User: The target is a bacterial acyl-CoA dehydrogenase.

Target sequence: MVTADNTPSFTRDIQPLFRESDRESMEFALDLWDYQEVRANAEVILERLSDGTMPCDGEWPEEQIAQFRRWVEAGMPA

Starting nanobody, numbered sequentially: QVQLQESGGGLVQPGGSLRLSCSASGSIKNMFVMGWYRQALGKQRELVANIFVAGRTYYIDSVKGRFTISRDNAKNMVYLQMNSLKPEDTAVYFCNASKLLFNSNRSDYDYWGQGTQVTVSS

In silico complex, binder last:
Amino acid sequence: MVTADNTPSFTRDIQPLFRESDRESMEFALDLWDYQEVRANAEVILERLSDGTMPCDGEWPEEQIAQFRRWVEAGMPA
Amino acid sequence: QVQLQESGGGLVQPGGSLRLSCSASGSIKNMFVMGWYRQALGKQRELVANIFVAGRTYYIDSVKGRFTISRDNAKNMVYLQMNSLKPEDTAVYFCNASKLLFNSNRSDYDYWGQGTQVTVSS
């Protein structure tokens, strides 16, 4: 391990993956830039990212989905 | 693959209350939106209330302040508490759940119950 800070964090590594347009289109139901709401609903978000139905205008690359999954598996640090 | 079953409908006097329940055959925590719709005789089905995955709610104007939607993810239940019922609330009430926030033509993402009759008559 070359660096001790490879653990993903919501603020540094996850929130930037959601575009402002993603946030705006979903905000009445779920704020994609809110740590507590994303953490509380991480499994449903991951499911929609994995089956390609989120975002509606294009699928995330596999590398981005994997980063979200690693964050969930790491206990969803802020 | 998720099946929804409504219960709690019945006959009630104006001003009365009913609590509708919607039981799901699987986990509902993955549903972005759940809701209640109603269809009166001779009319189109209309939205009554939604509850979104983060807990925010929406109500149509005619029921706002009288109806309360809630969900219990642990029990896979959605409820509609209906107070101050009026004859105009008479309809078949349907539970709905969707994995998507926007319109979808895919039936494997949008689920409906069979409906429960609510009749409000003096």
């Amino acid at each position: 391990m070359v660096t001790a800070d490879n653990t993903p964090s919501f603020t540094r590594d996850i929130q930037p993956l959601f575009r402002e347009s993603d946030r705006e289109s979903m905000e009445f139901a779920l704020d994609l830039w809110d740590y507590q709401e994303v953490r509380a609903n991480a499994e449903v978000i991951l499911e929609r990212l994995s089956d390609g139905t989120m975002p509606c205008d294009g699928e995330w690359p596999e590398e981005q989905i994997a980063q979200f999954r690693r964050w969930v598996e790491a206990g969803m640090p802020a | 693959q998720v099946q929804l079953q409504e219960s709690g409908g019945g006959l009630v006097q104006p001003g009365g209350s009913l609590r509708l329940s919607c039981s799901a055959s699987g986990s509902i925590k993955n549903m972005f939106v759940m809701g209640w719709y109603r269809q009166a005789l001779g009319k189109q089905r209309e939205l009554v209330a939604n509850i979104f995955v983060a807990g925010r709610t929406y109500y149509i104007d005619s029921v706002k302040g009288r109806f309360t939607i809630s969900r219990d993810n642990a029990k896979n239940m959605v409820y509609l508490q209906m107070n101050s019922l009026k004859p105009e609330d008479t309809a078949v009430y349907f539970c709905n759940a969707s994995k998507l926030l926007f319109n979808s033509n895919r039936s494997d993402y949008d689920y409906w119950g069979q409906g429960t009759q609510v009749t409000v008559s003096s």

Advisor: All structures and binding outcomes here are predictions, with no experimental measurements behind them.

User: What happens to binding if we give the nanobody serine in place of Asn30 and tyrosine in place of Phe52?

Advisor: Predicted binding improves, so this mutant becomes the running best. In CDR1, Asn30 rests against the target's Val44, whereas the smaller serine only grazes Val44, Glu47 and Arg48. In CDR2, tyrosine keeps phenylalanine's ring and its packing on the target's Phe28 and Ala29. Neither mutation can be credited separately.

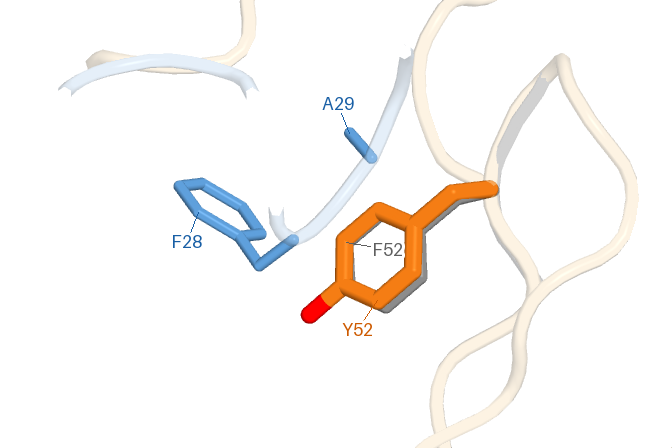
Tyrosine in place of Phe52, with the old side chain gray, the new one orange, and the target's Phe28 and Ala29 blue. Only one of the repeated predictions is pictured each time, with dashes for its possible hydrogen bonds; a bond that most other predictions lack is treated as absent in the text.

User: Do tyrosine in place of Lys29 and histidine in place of Tyr109 reduce the binder's affinity?

Advisor: Yes, predicted affinity falls sharply, and no reliable bound structure emerges. Lys29 only brushes the target's Val44, but Tyr109 in CDR3 hydrogen-bonds to the target's Asp51 and packs against Thr53. The shorter histidine may not reach Asp51, though either mutation could be responsible.

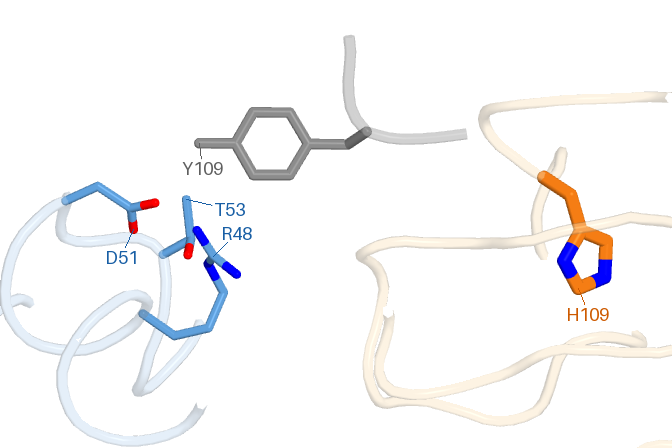
Histidine in place of Tyr109, overlaid on the earlier pose, near the target's Arg48, Asp51 and Thr53.

User: What happens in the mutant with histidine in place of Tyr52, glutamine in place of Leu101 and leucine in place of Phe102?

Advisor: Binding likely drops a long way, with the nanobody's placement left uncertain. In the running best, Tyr52 and Leu101 both cover the target's Phe28 and Ala29, Leu101 also reaches Met26, and Phe102 lies against Ser25 and Cys56. More polar side chains plausibly suit this largely hydrophobic patch poorly, but the three effects can't be separated.

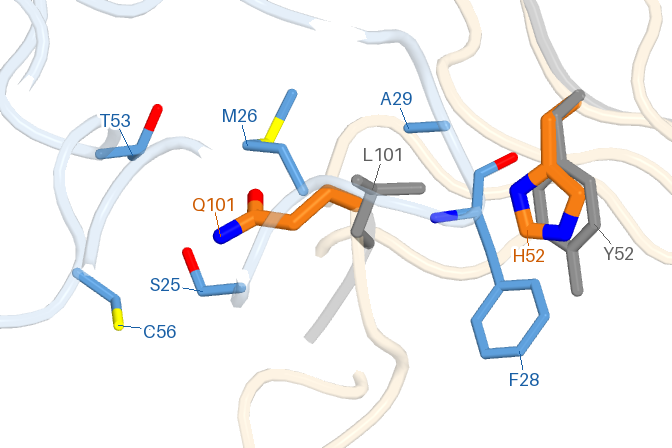
Glutamine in place of Leu101 and histidine in place of Tyr52, with the target's Met26, Phe28 and Ala29.

User: What if we go with leucine in place of Tyr52 and glutamine in place of Lys99?

Advisor: Predicted binding gets much weaker, without a dependable pose. Lys99 in CDR3 only skims the target's Arg48, while Tyr52 sits against Phe28 and Ala29, so losing the ring is the likelier cause.

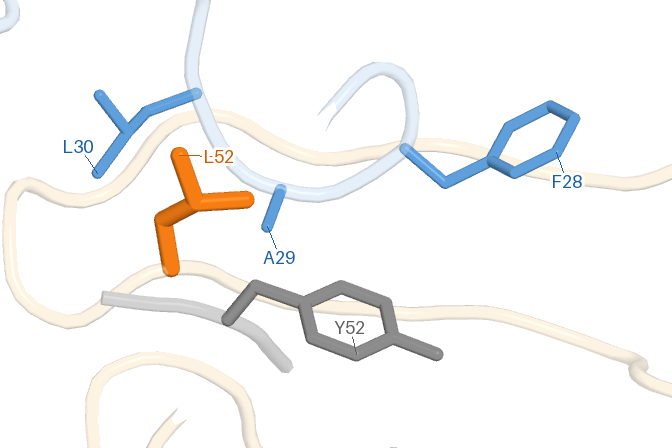
Leucine in place of Tyr52, beside the target's Phe28, Ala29 and Leu30.

User: Does phenylalanine in place of Leu100 reduce affinity?

Advisor: Yes, it is predicted to. Both side chains pack against the target's Thr53, but in the mutant the binder's Arg56 loses its hydrogen bonds to the backbone of the target's Glu27 and Phe28. The bulkier ring in CDR3 may shift the nanobody enough to disturb CDR2.

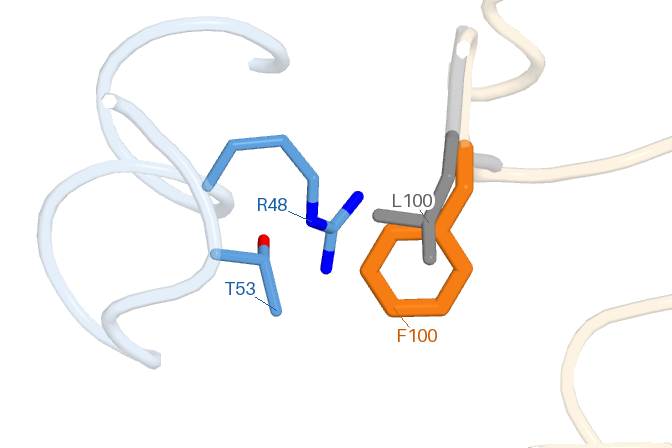
Phenylalanine in place of Leu100, near the target's Arg48 and Thr53.

User: What happens with asparagine in place of Phe32 and isoleucine in place of Val53?

Advisor: Binding likely goes far down, and no convincing complex forms. In the running best, Phe32 in CDR1 contacts the target's Met26, Val44 and Arg48, and Val53 in CDR2 nestles against Leu30 and Asn41. Asparagine gives up hydrophobic surface and isoleucine adds bulk, and either could be the problem.

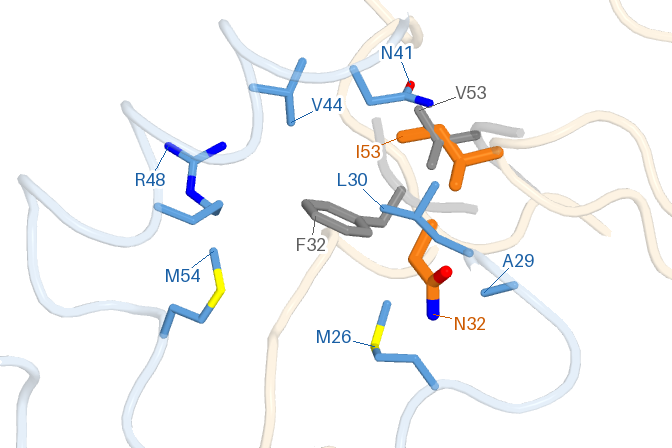
Isoleucine in place of Val53 and asparagine in place of Phe32, with the target's Met26, Leu30, Asn41, Val44 and Arg48.

User: What happens to binding if we go with leucine in place of Tyr52 by itself?

Advisor: It gets much weaker in the prediction, again with no trustworthy pose. This mutation alone is therefore enough to explain the earlier result with glutamine at 99. Leucine is hydrophobic, but apparently can't replace a flat ring against the target's Phe28 and Ala29.

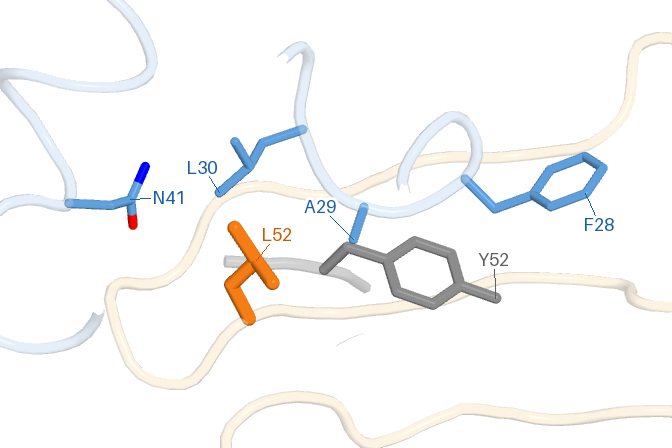
Leucine in place of Tyr52, with the target's Phe28, Ala29, Leu30 and Asn41.

User: Do arginine in place of Lys29 and lysine in place of Tyr109 reduce affinity?

Advisor: Yes, modelled affinity declines. Arginine, like the lysine it replaces, hardly meets the target's Val44. Lys109 trades tyrosine's hydrogen bond for a salt bridge to the target's Asp51, but the packing on Thr53 disappears, and the binder's Leu101 comes off Ala29. The charge pairing may not repay that lost packing, though the mutation at 29 could also contribute.

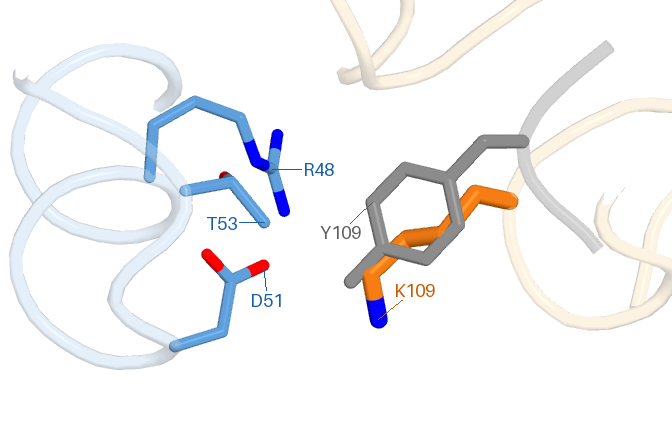
Lysine in place of Tyr109, near the target's Arg48, Asp51 and Thr53.

User: What happens in the mutant with tryptophan in place of Tyr109?

Advisor: Binding likely goes down. Tryptophan packs against the target's Asp51 and Thr53 but doesn't hydrogen-bond to Asp51, and the binder's Arg56 again lets go of the Glu27 and Phe28 backbone. Tyrosine seems to suit this spot by combining a ring with a well-placed hydroxyl.

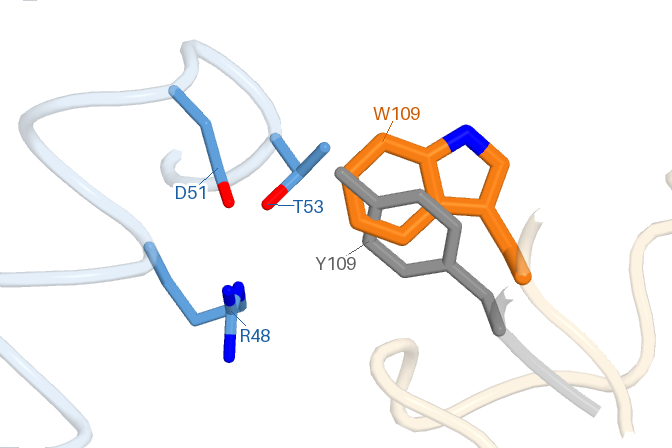
Tryptophan in place of Tyr109, beside the target's Arg48, Asp51 and Thr53.

User: What if we go with phenylalanine in place of Lys29, serine in place of Tyr52 and asparagine in place of Phe102?

Advisor: Predicted binding gets far weaker, and the binding mode is unresolved. Lys29 has little contact to lose, but the other mutations remove the rings lying on the target's Phe28 and Ala29 and on Ser25 and Cys56. Given the leucine result, position 52 is a strong suspect.

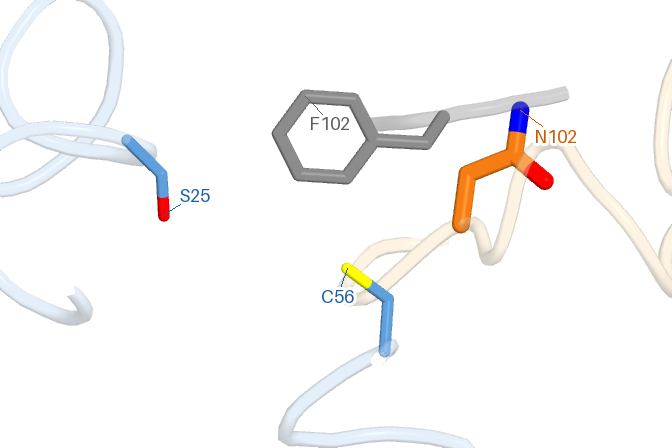
Asparagine in place of Phe102, overlaid on the earlier pose, near the target's Ser25 and Cys56.

User: Does valine in place of Tyr52 reduce affinity?

Advisor: Yes, the computed loss is large, with no credible pose. Valine is short and branched, so it probably covers too little of the target's Phe28 and Ala29. Together with leucine, it suggests that hydrophobicity alone isn't enough here.

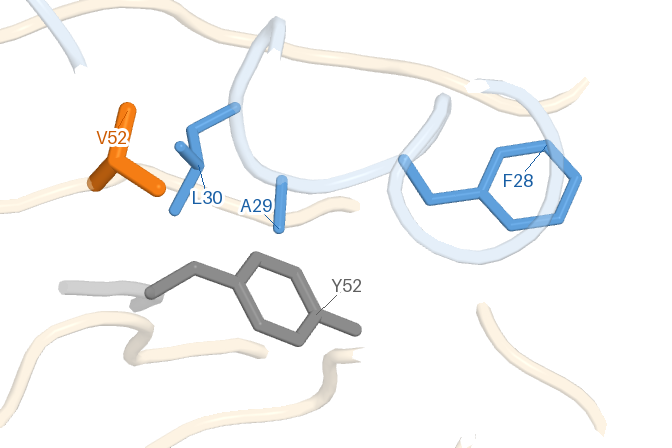
Valine in place of Tyr52, with the target's Phe28, Ala29 and Leu30.

User: What happens in the mutant with methionine in place of Phe32?

Advisor: Binding likely goes up, and this becomes the running best. Phenylalanine packs against the target's Met26, Val44 and Arg48, while methionine keeps only Val44, so the contacts don't explain the gain. A flexible hydrophobic chain may simply settle against the target's helix more easily than a rigid ring.

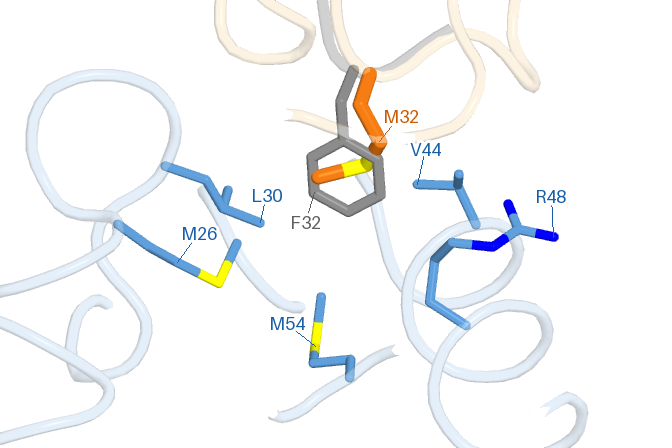
Methionine in place of Phe32, with the target's Met26, Val44 and Arg48.

User: What happens to binding if we go with tyrosine in place of Phe102?

Advisor: Predicted binding is roughly unchanged, so the mutation isn't kept. In the running best, Phe102 now rests on the target's Phe28. Tyrosine instead packs against Cys56 and hydrogen-bonds to the backbone of Thr53, while the binder's Ala54 gains contact with the target's Glu37. The gains and losses seem to cancel.

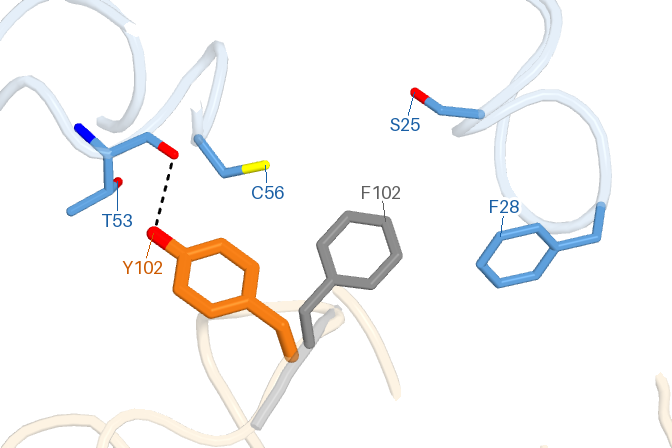
Tyrosine in place of Phe102, near the target's Phe28, Thr53 and Cys56.

User: Does tyrosine in place of Phe102 reduce affinity when joined by aspartate in place of Asn103 and leucine in place of Asp110?

Advisor: No, predicted affinity rises, and all three mutations enter the running best. Tyr102 again swaps the target's Phe28 for Cys56 and the Thr53 backbone. Since tyrosine alone makes little difference, the gain appears to need one or both of its companions. Neither position steadily touches the target before or after, so any effect is presumably indirect, perhaps through the shape of CDR3.

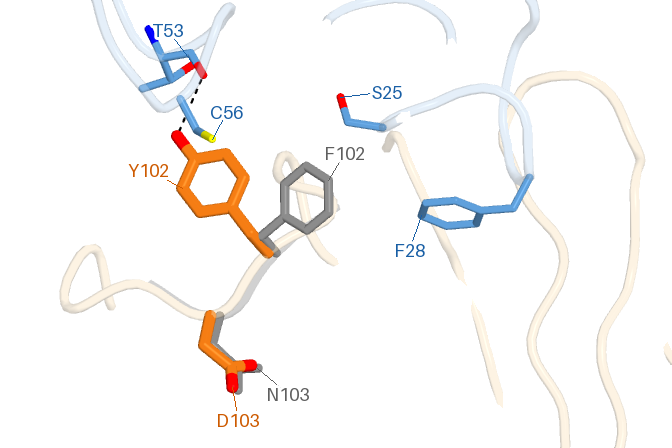
Tyrosine in place of Phe102 and aspartate in place of Asn103, with the target's Phe28, Thr53 and Cys56.

User: What happens in the mutant with leucine in place of Tyr52 and methionine in place of Val53?

Advisor: Binding likely falls steeply, leaving no well-defined complex. The ring on the target's Phe28 and Ala29 is gone, as is valine's compact fit against Leu30 and Asn41. Leucine at 52 has this effect alone in an earlier design, so we learn little about methionine.

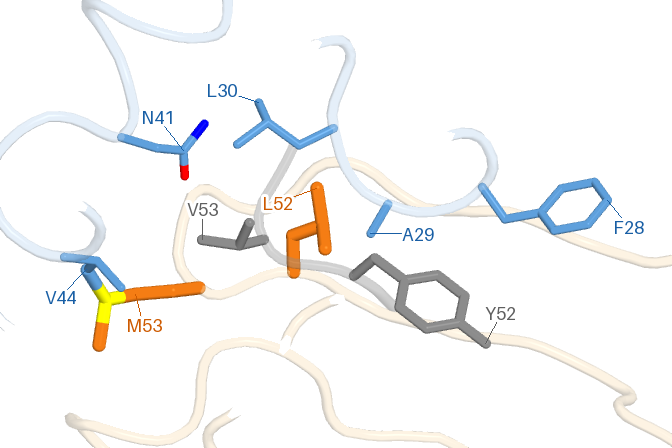
Methionine in place of Val53 and leucine in place of Tyr52, with the target's Phe28, Ala29, Leu30 and Asn41.

User: What if we go with tyrosine in place of Val53?

Advisor: Predicted binding gets much weaker, and the nanobody has no settled position. Valine tucks against the target's Leu30 and Asn41, where a large ring probably has no room. Crowding would also fit the isoleucine and methionine mutants, though both carry another mutation.

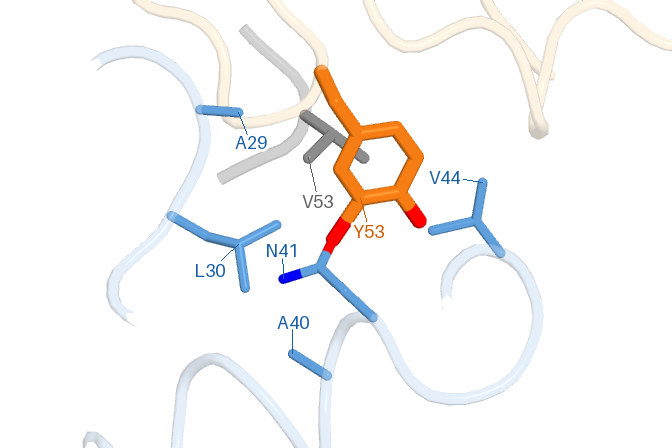
Tyrosine in place of Val53, near the target's Leu30, Asn41 and Val44.

User: Which design is best overall, and what does this target want from a binder?

Advisor: The best design carries Ser30, Met32, Tyr52, Tyr102, Asp103 and Leu110. It is predicted to bind far better than the starting nanobody, with a confidently modelled interface.

Its sequence: QVQLQESGGGLVQPGGSLRLSCSASGSIKSMMVMGWYRQALGKQRELVANIYVAGRTYYIDSVKGRFTISRDNAKNMVYLQMNSLKPEDTAVYFCNASKLLYDSNRSDYLYWGQGTQVTVSS

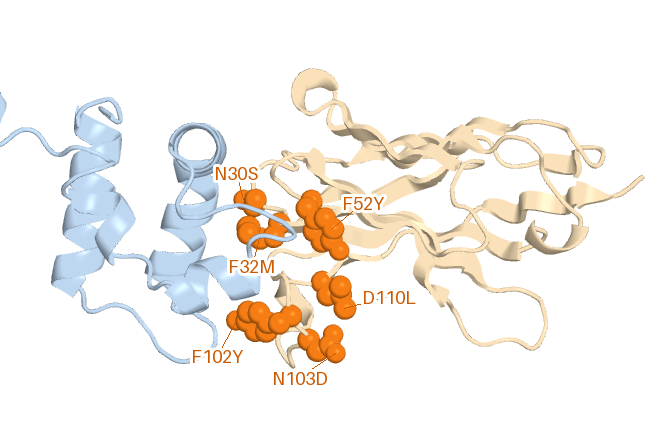
The whole final complex, with the target pale blue, the binder pale orange, and side chains that differ from the start as orange spheres.

In CDR2, the predictions favor a tyrosine or phenylalanine ring at 52 against the target's Phe28 and Ala29, and a small valine at 53 against Leu30 and Asn41. The binder's Arg56, never varied, forms a salt bridge with the target's Glu37 and hydrogen-bonds to the Glu27 and Phe28 backbone.

In CDR1, they favor methionine at 32 on the target's Val44. Ser30 ends up hydrogen-bonding to the target's Glu47 and, through backbone, to Arg48, though its own contribution is untested.

In CDR3, the favored design has Leu100 on the target's Thr53, Leu101 across Met26, Phe28 and Ala29, an aromatic residue at 102 by Cys56, and Tyr109 hydrogen-bonded to Asp51.

The predictions argue against aliphatic replacements at 52, bulky rings at 53 or 100, and trading away Tyr109, even for a larger ring or an opposite charge facing the target's Asp51.